Designing a minibinder against cytochrome c556

Target, cytochrome c556 from Paenochrobactrum: MRKFLMISTALALFSGIAHADVIEDRKAIMKDIGKSVGVMGAMMKGEAPFDSEKAIEALKTIQVSADKYDPVALFPEGSDKGGETEAAPAIWQNMEDFTAHVNKFREDAAKAATATPQDLDQLKPVFQQVAANCSACHEIYRIKK

Starting binder, 91 residues: SEEEREKVVEEMEDLLENFNDDPQEAIEKFKALVEENPEEVYEYLKENFGDYGAFDFEDEEFKENFKEEILKYSEEQLEDLLFVLRTLYML

Co-folded model of the target and the binder:
Amino acid sequence: MRKFLMISTALALFSGIAHADVIEDRKAIMKDIGKSVGVMGAMMKGEAPFDSEKAIEALKTIQVSADKYDPVALFPEGSDKGGETEAAPAIWQNMEDFTAHVNKFREDAAKAATATPQDLDQLKPVFQQVAANCSACHEIYRIKK
Amino acid sequence: SEEEREKVVEEMEDLLENFNDDPQEAIEKFKALVEENPEEVYEYLKENFGDYGAFDFEDEEFKENFKEEILKYSEEQLEDLLFVLRTLYML
Repeated sequence: MRKFLMISTALALFSGIAHADVIEDRKAIMKDIGKSVGVMGAMMKGEAPFDSEKAIEALKTIQVSADKYDPVALFPEGSDKGGETEAAPAIWQNMEDFTAHVNKFREDAAKAATATPQDLDQLKPVFQQVAANCSACHEIYRIKK
Repeated sequence: SEEEREKVVEEMEDLLENFNDDPQEAIEKFKALVEENPEEVYEYLKENFGDYGAFDFEDEEFKENFKEEILKYSEEQLEDLLFVLRTLYML
């Protein structure tokens, strides 16, 4: 009886510790996306001059980050715990829909990565189309701060 | 003050969350916050968005002139700014 309880308790603690790495991995991917958003944002609001090469690189970096964001690998059962995470339990209640949102983001990021915006008027609609995925997914699947 | 900081946090989060529903209302709320609590808004932006490179928080001239610089923005520039901030907030 006590041996089984200790094993169960140890497994729960071990599972929590095992999830810390995936939580940090998915947060790091989102931080990289945020830096690409920031680069383009500085151009769009006039803080930095428009730079086509930096805009193209930022869009391609979002595609690379989106391709790393694998729901199966990064959202194992129970990984709403075991670290500092804003992942909502709804992800695991609706994994098929969550995965569909991630796939939509990947598709939109891939389309955006083929763009070669030459000015802000060309950059804005490309950026807005890929960026709309952030709120569409996170309104459902991220815990509000 | 702590109360003013907490007020700014709550109102910034509200306007960013609701930006898509009514962008003009979000712009007006943001302008009012900058007008009434410029230091707290500056610190909110630095704390929550400083790592993304959308603002140059190392620029002392930007810091000293934050209120005046933001309030000179056109409505289009404010809309673009808030769209970017909402995008980063929703990450």

The site spans the target's helical stretches Met30 to Lys45 and Asp121 to His138, plus nearby loops. The binder meets it mainly through helix 5 and several loop residues. All structures and outcomes here come from computation, not measurement.

Each candidate makes one or more swaps in the template, the best design so far. Swapped residues belong to the binder, and the residues they touch belong to the target.

What happens with Phe55Met, Glu76Leu and Asp80Ser together? Loop residue Phe55 rests against target Lys45, while Glu76 and Asp80 in helix 5 form salt bridges with Lys124.

Prediction: The candidate scores below the template, with no reliable placement on the target. Losing both acidic partners of Lys124 may contribute, but the swaps cannot be judged separately.

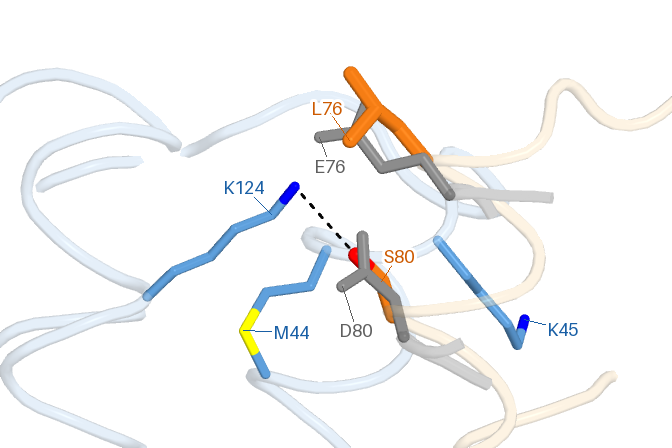
Asp80Ser and Glu76Leu, with old side chains in gray, new ones in orange, and target Met44, Lys45 and Lys124 in blue. In every panel, a dashed line is a polar contact in that particular model; the text follows the consensus of the predictions, so the two can differ.

How does Leu81Ile fare? This helix 5 leucine lies against target Lys45.

Prediction: Predicted binding is greatly improved, and this becomes the template. Ile81 still touches Lys45, binder Tyr73 gains contact with Lys45 and Glu47, and binder Gln77 hydrogen-bonds to the Lys45 backbone. Branching nearer the backbone may help seat these neighbors.

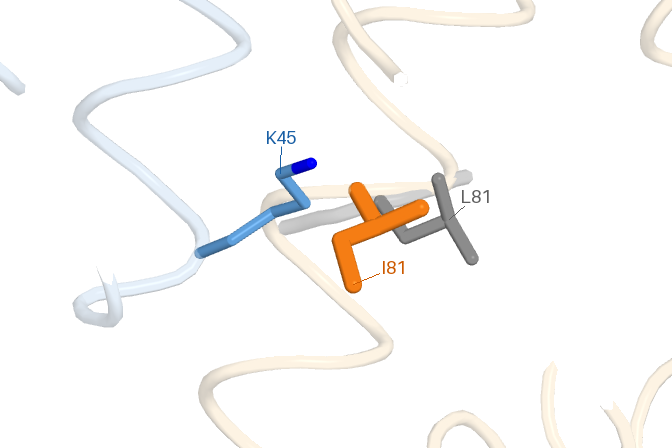
Leu81Ile beside target Lys45.

What does Glu79Asp do? The helix 5 glutamate has no lasting contact with the target.

Prediction: The swap is disfavored by the calculation. Asp79 finds no partner either, and binder Asp80 loses contact with target Met44. Aspartate's lower helix propensity could play a part.

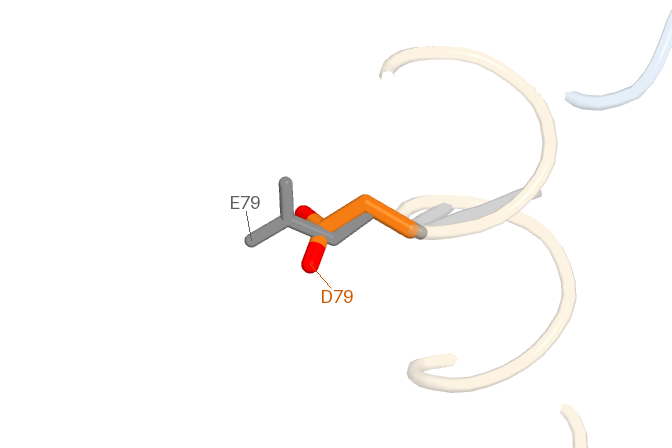
Glu79Asp, with no target residue near enough to draw.

What follows from Leu88Met? This helix 5 leucine covers target Gly34 and Val37.

Prediction: The candidate scores far below the template and has no dependable bound arrangement. A branched leucine may fit the shallow surface at Gly34 better than a long, flexible methionine.

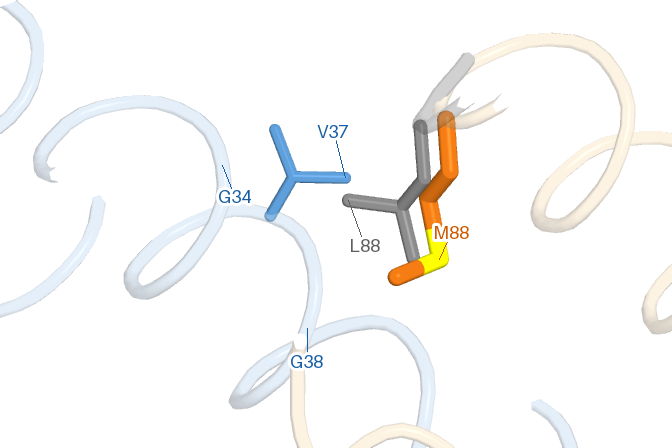
Leu88Met with target Gly34, Val37 and Gly38.

How does Leu91Met compare? The binder's terminal leucine touches target Ile33 and Cys134, and its backbone hydrogen-bonds to Arg142.

Prediction: Predicted binding is essentially unchanged, so the template stays. Met91 keeps these interactions and also reaches Met30 and Gly34. Either hydrophobic side chain seems adequate, and extra contacts need not bring a gain.

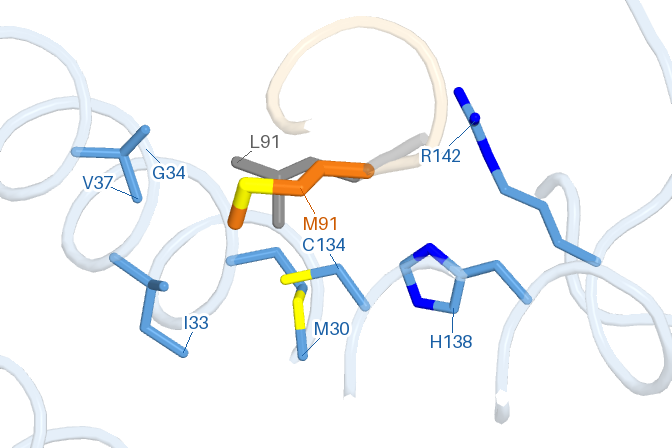
Leu91Met among target Met30, Ile33, Gly34, Cys134 and Arg142.

What is the effect of Tyr52Glu? This loop tyrosine lies over target Gly34 and Lys35.

Prediction: The swap is predicted to impair binding severely, leaving the binder's position uncertain. Glycine exposes a flat patch of helix that a ring can cover, and a negative charge near Lys35 is apparently no substitute.

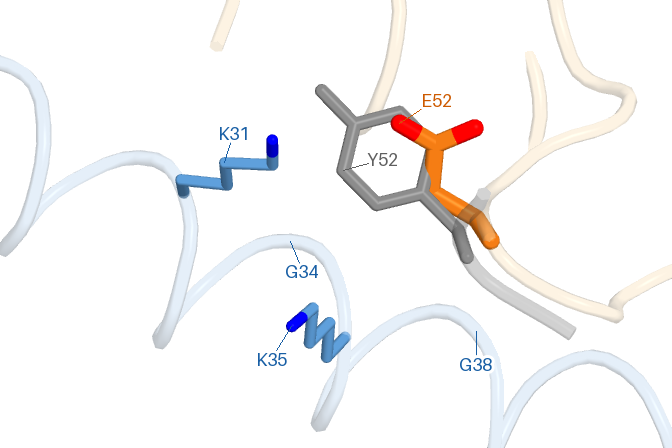
Tyr52Glu with target Lys31, Gly34, Lys35 and Gly38.

What comes of combining Glu79Asp, Asp80Asn and Phe83Leu in helix 5? Glu79 has no regular partner, Asp80 touches target Met44 and pairs with Lys124, and Phe83 meets Phe127, Gln128 and Ala131.

Prediction: The combination is favored by the calculation and becomes the template. Asp79 forms a salt bridge with Lys124, Asn80 hydrogen-bonds to Lys124 and the Met44 backbone, and Leu83 sits against Lys124, Phe127 and Gln128. Binder Val84 and Thr87 gain contact with Met44 and Phe127, respectively, while binder Glu76 and Arg86 lose their salt bridges. Asparagine can donate a hydrogen bond that aspartate cannot, which may help, but no single swap can be credited. Glu79Asp was disfavored alone, so its companions either outweigh it or change its role.

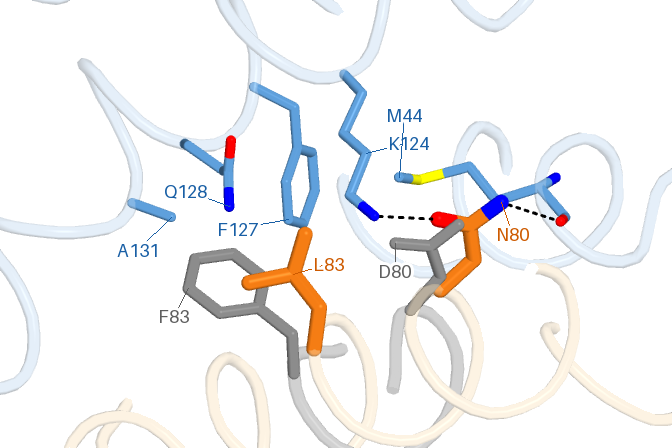
Phe83Leu and Asp80Asn with target Met44, Lys124, Phe127, Gln128 and Ala131.

How do Ile81Tyr, Val84Ser and Thr87Trp fare together? Along helix 5, Ile81 touches target Lys45, Val84 meets Gly41 and Met44, and Thr87 contacts Val37, Phe127 and Ala131.

Prediction: This is a much poorer predicted binder, with no convincing complex. The large rings may crowd the interface while serine gives up hydrophobic contact, though their effects are not separated.

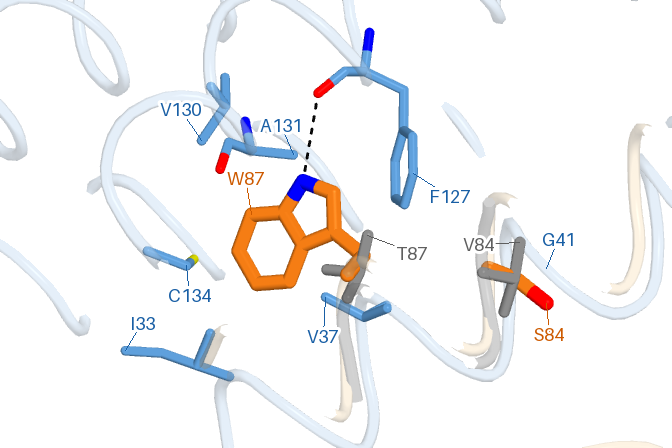
Thr87Trp and Val84Ser with target Val37, Gly41, Phe127 and Ala131.

What does Ile81Leu do in the present template? The isoleucine rests against target Lys45.

Prediction: Predicted binding is reduced, although Leu81 also touches Lys45. This agrees with the earlier comparison and suggests that shape matters even when the contact partner is the same.

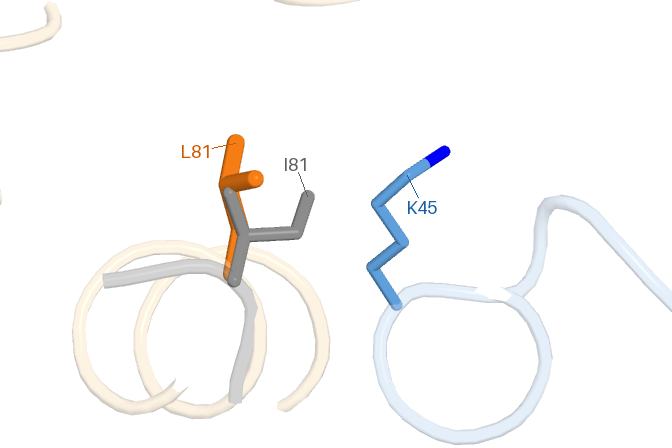
Ile81Leu beside target Lys45.

What if Ile81Leu comes with Ala54Leu and Gln77Ser? All three positions engage target Lys45: Ile81 by packing, loop residue Ala54 through its own backbone, and Gln77 in helix 5 by hydrogen-bonding to the lysine's backbone.

Prediction: The candidate scores about level with the template and is not adopted. These interactions persist, Leu54 adds contact with Gly41 and Lys45, and binder Tyr73 gains a hydrogen bond to Lys45. Between them, the two added swaps appear to offset Ile81Leu.

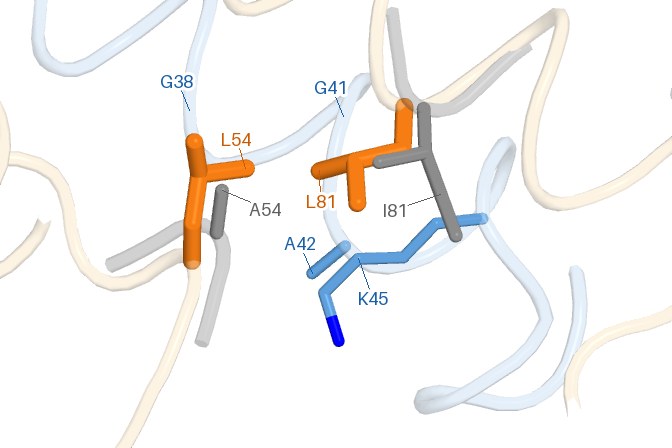
Ala54Leu and Ile81Leu with target Gly38, Gly41, Ala42 and Lys45.

How does Tyr52Leu compare? The loop tyrosine covers target Gly34 and Lys35.

Prediction: The calculation strongly disfavors it. Leu52 touches both residues, but binder Asp51 loses its packing against target Lys31. Hydrophobicity alone seems insufficient, and the tyrosine may also help position the loop.

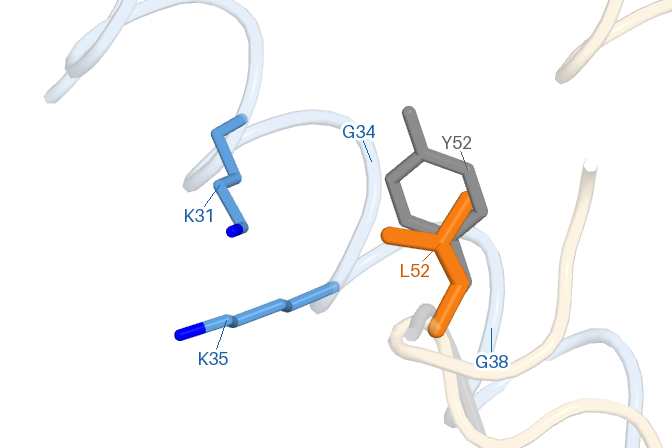
Tyr52Leu with target Lys31, Gly34, Lys35 and Gly38.

What results from Gln77Lys, Asp79Ala and Leu88Val in helix 5? Gln77 bonds to the backbone of target Lys45, Asp79 pairs with Lys124, and Leu88 meets Gly34 and Val37.

Prediction: Predicted binding is sharply reduced, and the binder cannot be placed reliably. Repulsion near Lys45, a lost salt bridge and valine's shorter reach are all possible causes.

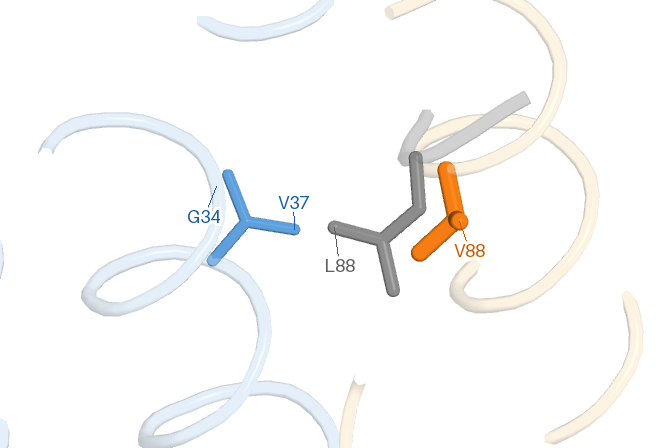
Leu88Val with target Gly34 and Val37.

What happens with Arg86Leu? This helix 5 arginine now only grazes target Ser135.

Prediction: The swap is predicted to impair binding. Leu86 makes no consistent contact with the target, and so small a change in contacts does not explain the result.

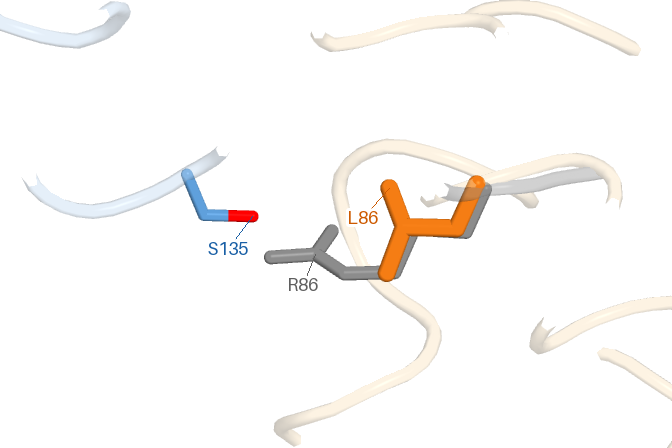
Arg86Leu near target Ser135.

What do Tyr73Phe, Gln77Glu and Leu91Ala do together? Loop residue Tyr73 hydrogen-bonds to target Glu47, and Gln77 to the Lys45 backbone. Terminal Leu91 touches Met30 and Ile33, with a backbone bond to Arg142.

Prediction: The candidate scores far below the template, with no well-defined binding mode. It removes two hydrogen-bond donors and most of a hydrophobic side chain, any of which could matter.

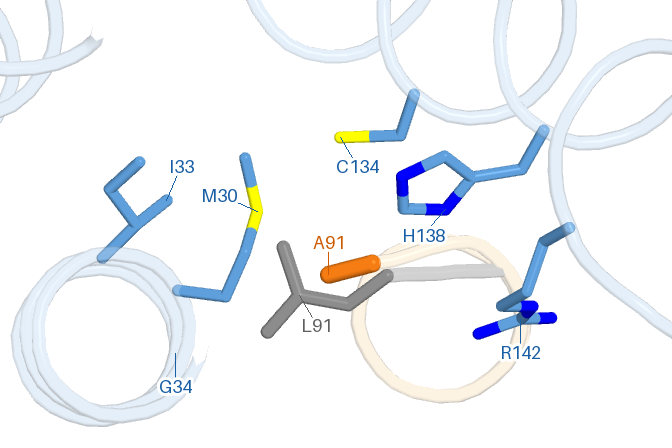
Leu91Ala among target Met30, Ile33, Cys134 and Arg142.

What is the effect of Ser1Gly? The serine at the binder's N-terminus makes no sustained contact with the target.

Prediction: The swap is predicted to improve binding and joins the template. Gly1 has no partner either, although binder Tyr52 gains contact with target Lys31. The contacts do not show how the two are linked.

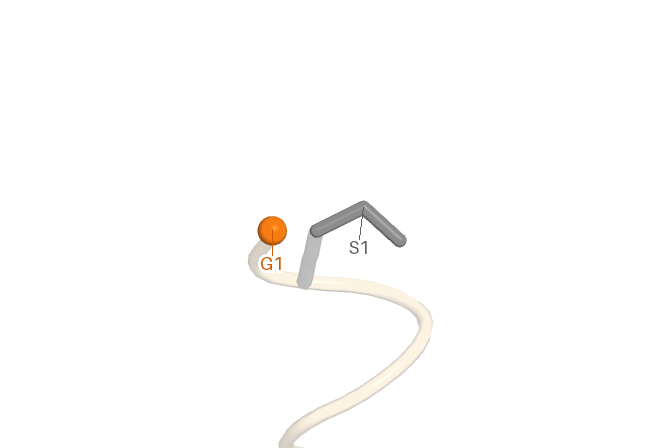
Ser1Gly, with no target residue near enough to draw.

How does Tyr52Asp fare? The loop tyrosine now lies against target Lys31, Gly34 and Lys35.

Prediction: This is a far poorer predicted binder. Asp52 merely brushes Gly34 and Gly38, binder Asp51 loses its packing against Lys31, and binder Tyr73 loses its hydrogen bond to Glu47. The short, charged side chain probably cannot cover the surface as the ring does.

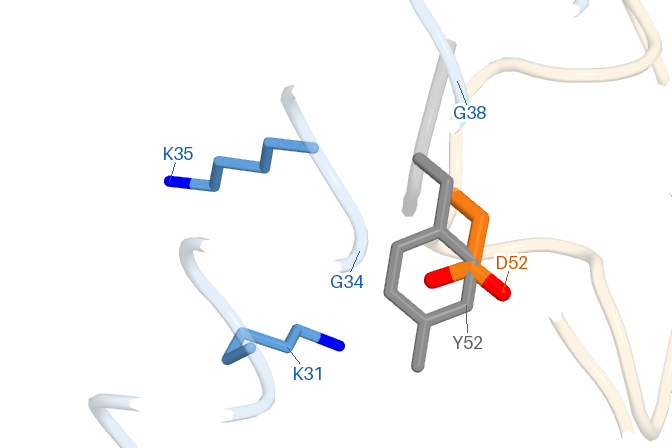
Tyr52Asp with target Lys31, Gly34, Lys35 and Gly38.

The best design carries Ser1Gly, Glu79Asp, Asp80Asn, Leu81Ile and Phe83Leu. It is a far better predicted binder than the starting design, and its interface is modelled with confidence.

Final sequence: GEEEREKVVEEMEDLLENFNDDPQEAIEKFKALVEENPEEVYEYLKENFGDYGAFDFEDEEFKENFKEEILKYSEEQLDNILLVLRTLYML

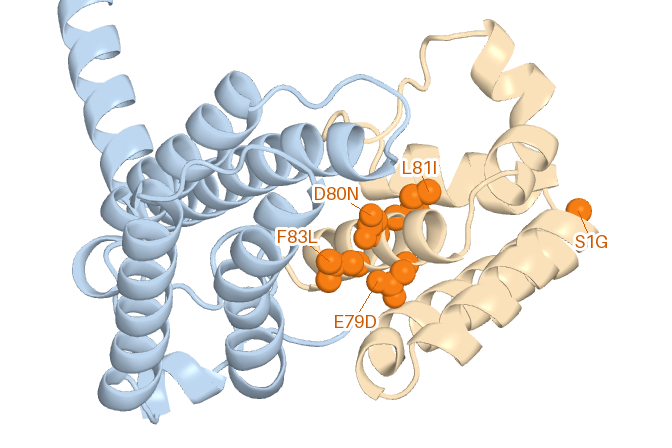
The final complex, with the target pale blue, the binder pale orange and the side chains that differ from the start as orange spheres.

Against this target, the predictions favor a binder helix with a face of modest, mostly hydrophobic side chains: Leu83, Val84, Thr87 and Leu88 cover target Gly34, Val37, Gly41, Met44 and Phe127. They prefer isoleucine to leucine at binder position 81, beside target Lys45, and favor Asp79, Asn80 and Leu83 as a set around target Lys124. Binder Tyr52 is strongly preferred over leucine or either acid for covering target Gly34 and Lys35. At the edges, binder Ala54, Tyr73 and Gln77 hydrogen-bond to target Lys45 and Glu47, while the binder's C-terminal backbone engages target Arg142, with leucine or methionine equally suitable at position 91.

The calculations argue against methionine at binder position 88, leucine at 86 and Glu79Asp alone. Less specifically, they disfavor combinations that put bulky rings on the helix face or strip away the polar partners of target Lys45, Glu47 and Lys124.